Side-chain swaps in a nanobody modelled against a bacterial cold-shock protein

The starting design is a 122-residue nanobody (VHH) that sits against several strands and a short loop of its target, a bacterial cold-shock DNA-binding protein. All structures and binding outcomes here come from computation, not measurement.

Target sequence: MMQGKVKWFNNDKGYGFIEYDKLSDIFVHYSAIIKDGYKTLNEGAIVDFKLIETSKGLQAIDVVEQEMTTIK

Starting design: QVQLAESGGGLVQAGGSLRLSCAASGRTERLYAAGWFRQAPGKERDFVAGILWRTGNAYYADSVKGRFTITRDNYKNTLYLQMDSLKPEDTAVYYCKGLYVNRSTSSLGEVWGQGTLVTVSS

This is the structural model for those sequences.
């Protein structure tokens, strides 16, 4: 299980990238997000995920956004 | 599983050039990305340049854009950093870093070389 921070996520296109290391970002498609309702990620959110190798490269799977703490 | 070894450091005058090499060995087919970081005395280790192994897409820190060029040789499994127009501020120990795929854990592992010293005199 890896942890990273959402760099950006485009709701219209249904994909984005996770910051994991200075050497590489990790691609995420909305179908890999484990979330009830509309599958999206908030920019800057911390996510847990696994990797899968595809013909197009590495992708995040089993992506879980960490619950937001109550901050006022 | 992957080992990295840097070479090419040394003493050079400001305005000069050096080429660093980072030879990868072991399970190099697992390499996904690689790059260079540097650490000056008393400072944190800073990103210099990176490259995606499969595509050759390169990325640079702003402080080195236009002066440094990162490349890789897939045949030799070697990463290079061509450093031109060197400045005293470039003095540091330069480290090679690799990211490799760990298929047993569905994750990325990282590996570092031992470093090579670059000294740029004014």
């Amino acid at each position: 299980m890896m942890q990273g921070k959402v760099k950006w996520f485009n709701n219209d296109k249904g994909y984005g990238f996770i910051e994991y290391d200075k050497l590489s970002d990790i691609f995420v498609h909305y179908s890999a997000i484990i979330k009830d309702g509309y599958k999206t990620l908030n920019e800057g959110a911390i996510v847990d995920f696994k990797l899968i190798e595809t013909s197009k490269g590495l992708q995040a799977i089993d992506v879980v956004e960490q619950e937001m703490t109550t901050i006022k | 599983q992957v080992q990295l070894a840097e070479s090419g450091g040394g003493l050079v005058q400001a305005g000069g050039s050096l080429r660093l090499s980072c030879a990868a060995s072991g399970r190099t087919e697992r390499l996904y990305a690689a790059g260079w970081f540097r650490q000056a005395p008393g400072k944190e280790r800073d990103f210099v340049a990176g490259i995606l192994w499969r595509t050759g897409n390169a990325y640079y820190a702003d402080s080195v854009k236009g002066r440094f060029t990162i490349t890789r040789d897939n045949y030799k499994n070697t990463l290079y950093l061509q450093m031109d127009s060197l400045k005293p501020e470039d003095t540091a120990v330069y480290y090679c870093k690799g990211l490799y795929v760990n298929r047993s854990t569905s994750s990325l592992g990282e590996v570092w070389g031992q470093g090579t010293l670059v000294t740029v005199s004014s």

Numbering is sequential along each chain, not by an antibody scheme, and residues belong to the binder unless marked as the target's. Framework residues Phe37 and Phe47 rest on the target loop at Lys22 and Leu23. In CDR1, Ala33 meets target Leu23, while Tyr32 lies against target Ser24 and Leu58. CDR3 supplies salt bridges from Lys97 to target Asp21 and from Arg103 to target Glu53, and sets Leu108 on a hydrophobic patch. Each step alters the baseline, meaning the best design so far.

Step 1 combines p.Gly35Ser with p.Leu99Ile and is predicted to be very harmful. In the baseline, Gly35 in CDR1 grazes target Leu23, and Leu99 in CDR3 rests against target Asp21 and Leu23. The variant cannot be placed reliably on the target. A new side chain at 35 or branching nearer the backbone at 99 might crowd the target loop.

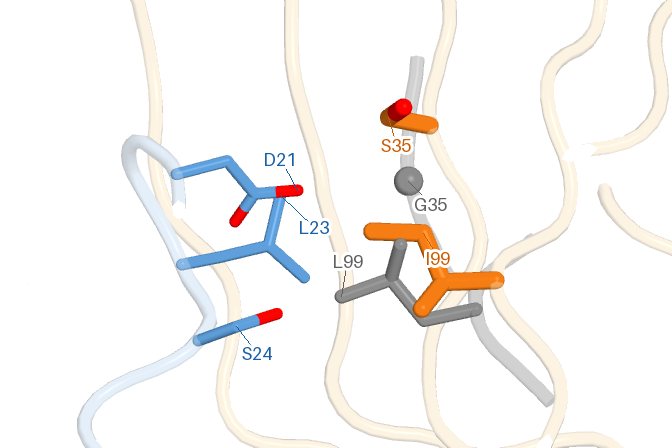
Close-up of p.Leu99Ile and p.Gly35Ser with target Asp21, Leu23 and Ser24, showing old side chains in gray, new ones in orange and target residues in blue. Only one of the repeated predictions is pictured each time, with dashes for its possible hydrogen bonds; only those that persist from model to model count as bonds in the text.

Step 2, p.Lys97Leu with p.Ser106Thr, is also predicted to be very harmful. Lys97 pairs with target Asp21 and lies along target Leu23, while Ser106 forms a backbone-to-backbone hydrogen bond with target Leu51. No dependable complex emerges. Leucine cannot form the salt bridge, a plausible cause, although threonine could also disturb CDR3.

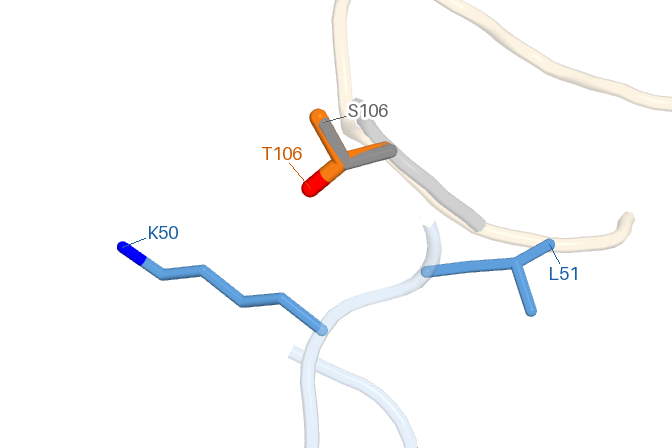
The p.Ser106Thr swap beside target Lys50 and Leu51.

In step 3, the CDR2 swaps p.Gly50Gln and p.Arg54His are predicted to be harmful. Gly50 only brushes target Leu23, as Arg54 does target Lys56 and Gly57, and the variant's placement is uncertain. Such faint contacts do not explain the decline.

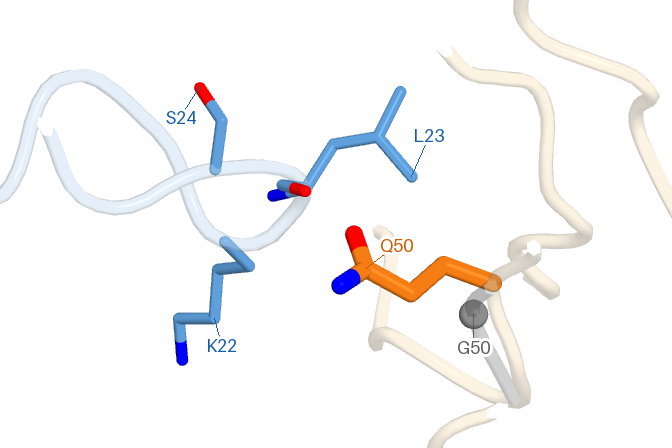
The p.Gly50Gln swap with target Lys22, Leu23 and Ser24.

Step 4 introduces p.Ser106Met and p.Glu110Asp in CDR3, a pair predicted to be helpful. Position 106 trades its backbone hydrogen bond to target Leu51 for packing against target Ile52 and Glu53, while Val101 loses its hold on that glutamate. Asp110, like its predecessor, sits near the like-charged target Asp21. Methionine's larger nonpolar surface may account for the gain, but the shorter acid could contribute. Both swaps enter the baseline.

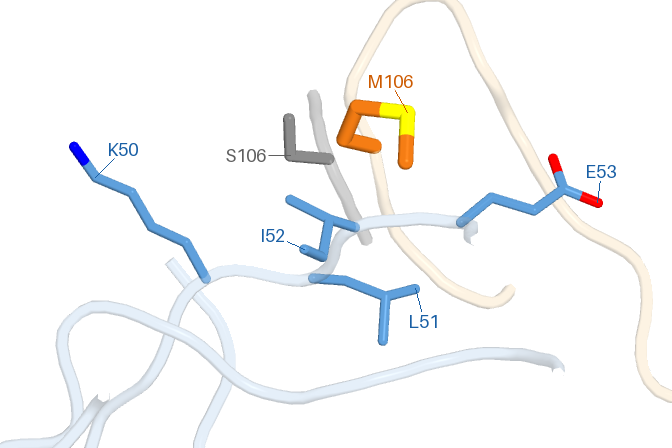
The p.Ser106Met swap alongside target Lys50, Leu51, Ile52 and Glu53.

Step 5 pairs p.Ser107Thr with p.Leu108Arg and is predicted to be strongly harmful. Ser107 now makes only glancing contact with target Met2 and Leu51, whereas Leu108 nestles among target Met2, Tyr20, Leu51 and Leu58. The variant finds no convincing position, perhaps because a charged arginine is costly to bury in such a nonpolar patch.

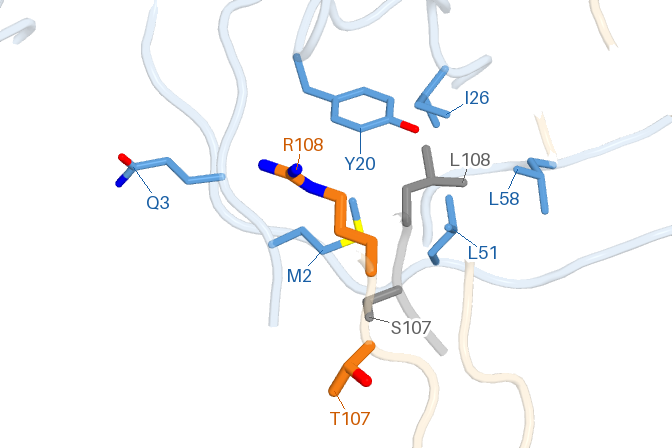
The p.Leu108Arg and p.Ser107Thr swaps with target Met2, Gln3, Tyr20, Ile26, Leu51 and Leu58.

In step 6, p.Tyr32Leu and p.Ala33Met together are predicted to be very harmful. Tyr32 covers target Ser24 and Leu58, and Ala33 abuts target Leu23. The new contacts cannot be read with confidence. Loss of the broad aromatic ring or a poor fit for methionine could be responsible.

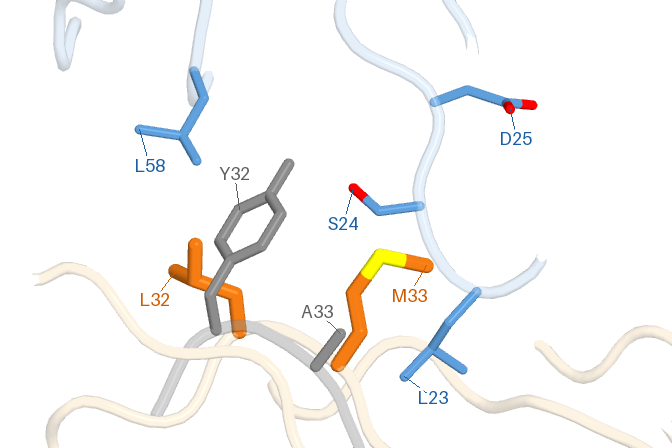
The p.Tyr32Leu and p.Ala33Met swaps near target Leu23, Ser24, Asp25 and Leu58.

Step 7 makes p.Met106Gly and p.Asp110Glu, which are predicted to be harmful. Glycine recovers the backbone hydrogen bond to target Leu51 but gives up methionine's packing on target Ile52 and Glu53. Position 110 remains an acid near target Asp21. Side-chain packing at 106 may be worth more than the backbone bond, although the two positions have again changed together.

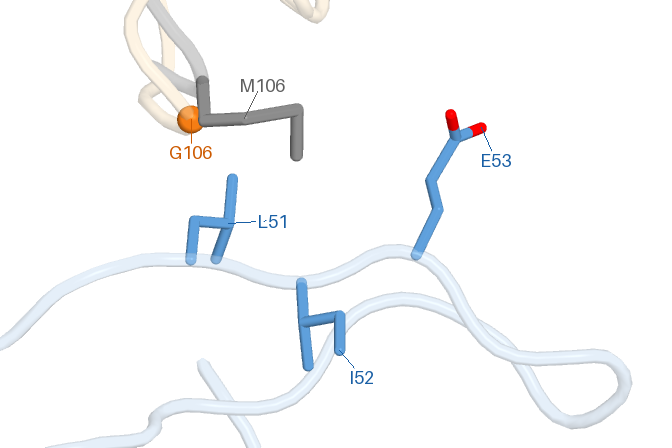
The p.Met106Gly swap next to target Leu51, Ile52 and Glu53.

Step 8, p.Ser107Thr with p.Leu108Met, is predicted to be harmless, leaving the design about level. Thr107 skims target Met2. Met108 keeps leucine's contacts with target Met2, Tyr20, Leu51 and Leu58 and adds a backbone hydrogen bond to that tyrosine. The patch appears to accept another flexible hydrophobic residue of similar size. With no clear gain, neither swap is carried forward.

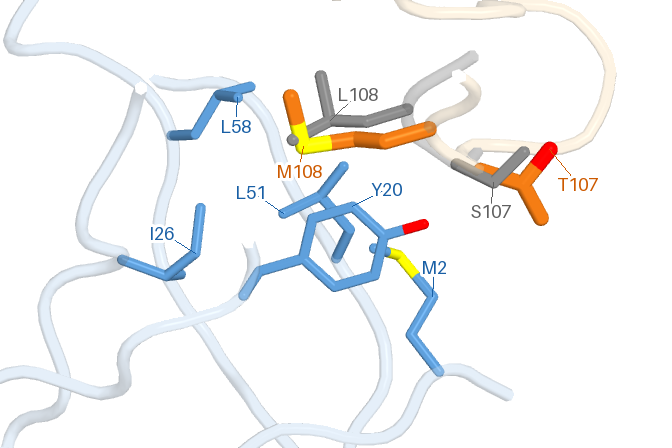
The p.Leu108Met and p.Ser107Thr swaps with target Met2, Tyr20, Ile26, Leu51 and Leu58.

For step 9, the pairing of p.Leu52Arg and p.Met106Gly is predicted to be harmful. Leu52 in CDR2 lightly touches target Leu23 and Ser24, and arginine there finds no lasting partner. Gly106 loses the packing against target Ile52 and Glu53 and merely grazes target Leu51. Both glycine variants thus fall behind, consistent with a useful role for the methionine side chain.

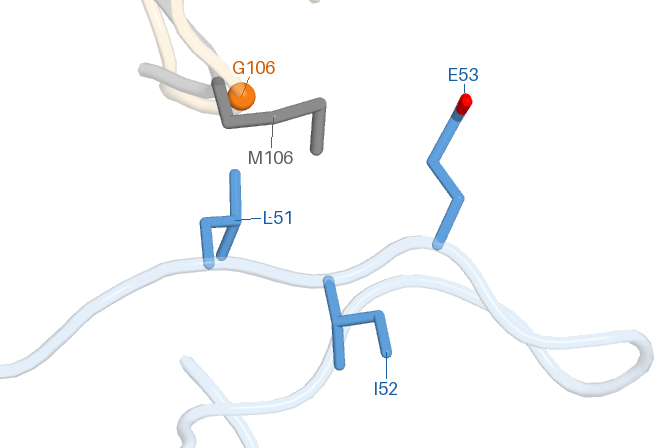
Target Leu51, Ile52 and Glu53 around the p.Met106Gly swap.

Step 10 brings p.Ala33Arg together with p.Ser107Thr and is predicted to be helpful. Where alanine simply leaned on target Leu23, Arg33 hydrogen-bonds to that residue's backbone and to target Ser24, against which it also packs. Thr107 settles onto target Met2. In exchange, Tyr32 loses its packing on target Ser24, and Leu108 on target Leu58. Arginine's reach and hydrogen-bond donors seem suited to this polar edge of the loop, though its effect is not isolated. Both swaps join the baseline.

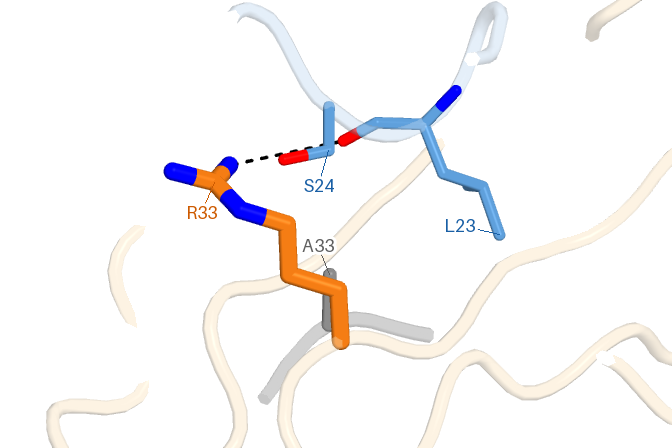
The p.Ala33Arg swap beside target Leu23 and Ser24.

In step 11, p.Tyr59Leu and p.Leu108His are predicted to be severely harmful. In the current baseline, Tyr59 in CDR2 rests on target Leu23 and hydrogen-bonds to its backbone. Leu108 contacts target Met2, Tyr20 and Leu51, with a backbone hydrogen bond to target Tyr20. The variant has no trustworthy arrangement on the target. Leucine lacks tyrosine's hydroxyl, and histidine brings polarity to a hydrophobic patch, so either could be at fault.

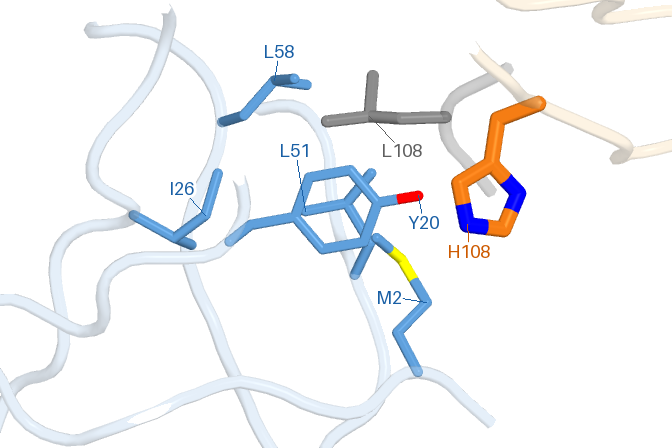
The p.Leu108His swap, laid onto the earlier design's pose, with target Met2, Tyr20, Ile26, Leu51 and Leu58.

Step 12 applies p.Lys97Leu and p.Met106Phe and is predicted to be very harmful. Beforehand, Lys97 bridges to target Asp21, and Met106 lies on target Leu51 and Ile52. Afterwards, the binding mode is unresolved. Both variants carrying Leu97 fare very poorly, which points toward the missing positive charge without clearing the rigid phenylalanine.

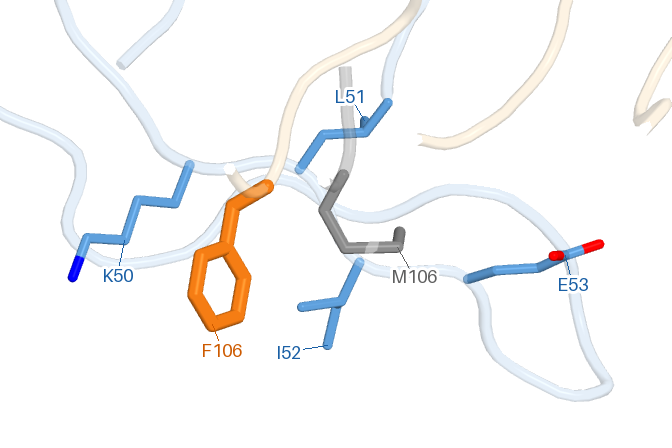
The p.Met106Phe swap alongside target Lys50, Leu51, Ile52 and Glu53.

Step 13, p.Arg33Ile with p.Leu108Val, is predicted to be strongly harmful. Ile33 contacts target Leu23 but cannot reproduce arginine's hydrogen bonds to that residue's backbone and to target Ser24. Val108 still meets target Met2 and Tyr20, but loses target Leu51 and the backbone hydrogen bond to target Tyr20. Nonpolar character alone seems insufficient when reach and hydrogen bonding are sacrificed.

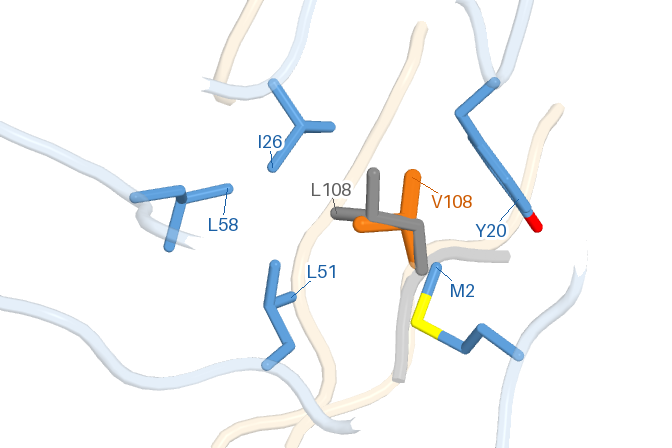
The p.Leu108Val swap among target Met2, Tyr20, Ile26, Leu51 and Leu58.

The swaps of step 14, p.Tyr32Gln and p.Lys97Arg, are predicted to be harmful. Gln32 still meets target Leu58, and Arg97 keeps both the salt bridge to target Asp21 and the contact with target Leu23. Elsewhere, Leu108 regains target Leu58, but Arg33 loses its hydrogen bond to target Ser24, Phe37 its packing on target Lys22, and Leu99 its packing on target Asp21. The cost may therefore lie in small shifts among neighbors.

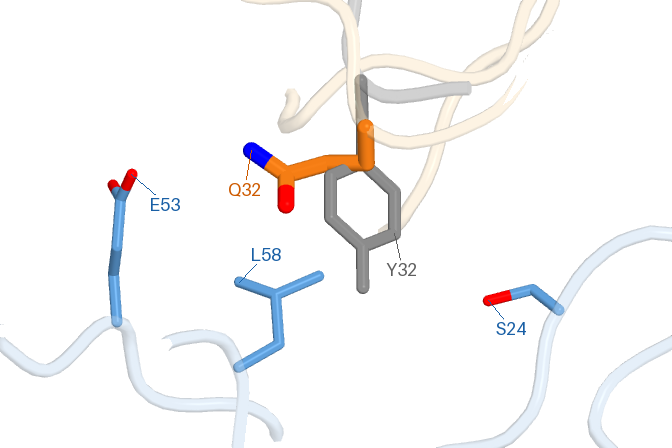
The p.Tyr32Gln swap with target Ser24, Glu53 and Leu58.

Step 15 couples p.Tyr32Lys to p.Lys97Pro and is predicted to be very harmful. The swaps remove the ring resting on target Leu58 and the charge paired with target Asp21, and no reliable placement results. Proline also lacks a backbone amide hydrogen and may distort the base of CDR3.

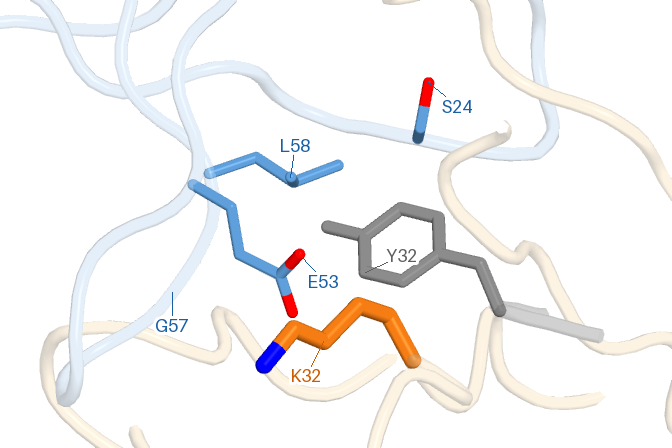
The p.Tyr32Lys swap with target Ser24, Glu53, Gly57 and Leu58.

Step 16 combines p.Leu99Val with p.Val101Ile and is predicted to be very helpful. Position 99 moves its packing from target Asp21 and Leu23 to target Tyr20, and the longer Ile101 rests on target Leu58, which valine scarcely reached. Tyr32 regains target Ser24 and hydrogen-bonds to the backbone of target Asp25, while Arg33 forms a salt bridge with that aspartate. The hydrogen bonds from Arg33 to target Ser24 and from the Leu108 backbone to target Tyr20 disappear. Redistributing bulk in CDR3 may let CDR1 seat better, though neither swap can be credited alone. Both are kept.

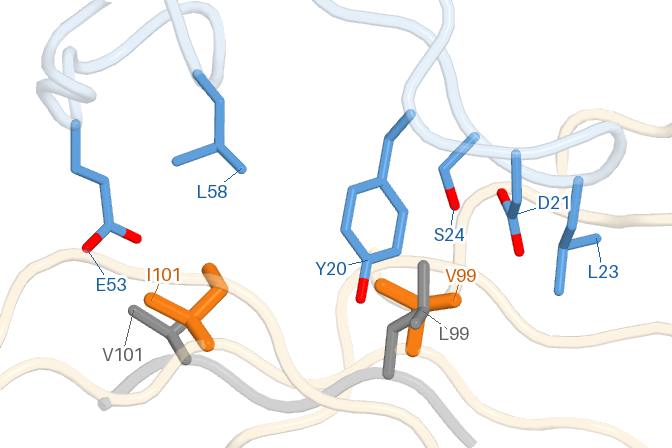
The p.Leu99Val and p.Val101Ile swaps with target Tyr20, Asp21, Leu23, Ser24, Glu53 and Leu58.

The best design overall is that of step 16, which carries p.Ala33Arg, p.Leu99Val, p.Val101Ile, p.Ser106Met, p.Ser107Thr and p.Glu110Asp. It is predicted to be far better than the start, and its interface is modelled with confidence.

Final design: QVQLAESGGGLVQAGGSLRLSCAASGRTERLYRAGWFRQAPGKERDFVAGILWRTGNAYYADSVKGRFTITRDNYKNTLYLQMDSLKPEDTAVYYCKGVYINRSTMTLGDVWGQGTLVTVSS

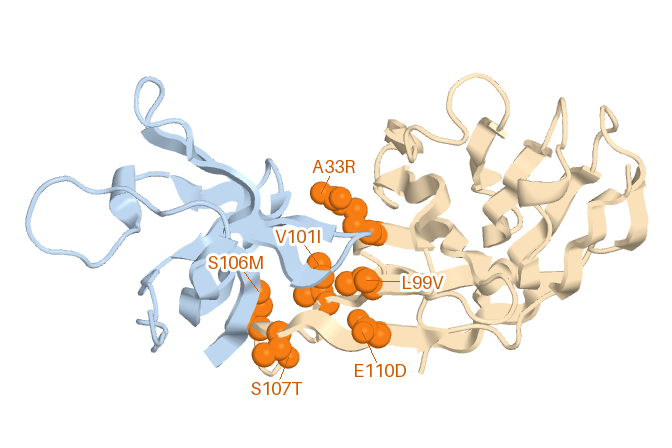
The whole final complex, with the target in pale blue, the binder in pale orange and side chains that differ from the start as orange spheres.

Because every step changes two residues, preferences at single positions remain inferences. The predictions favor a binder that surrounds target Leu23 with aromatic side chains, here Phe37, Phe47 and Tyr59, and answers the nearby acids with positive charges: Lys97 for target Asp21, Arg33 for target Asp25 and Arg103 for target Glu53. Tyrosine suits position 32, where it offers both packing and a hydrogen bond. Asp110 hydrogen-bonds to target Tyr20 but stays close to target Asp21, and since only acids are tried there, its best charge is unknown.

Along the target strands, the predictions favor nonpolar surfaces of matched size: Val99 on target Tyr20, Ile101 on target Leu58, Met106 on target Leu51 and Ile52, Thr107 on target Met2, and leucine or perhaps methionine at 108 against target Met2, Tyr20 and Leu51. They disfavor designs that put a charged, polar or shorter residue at 108, strip 106 to glycine, replace Tyr32, Tyr59 or Lys97, or enlarge the glycines at 35 and 50 beside target Leu23.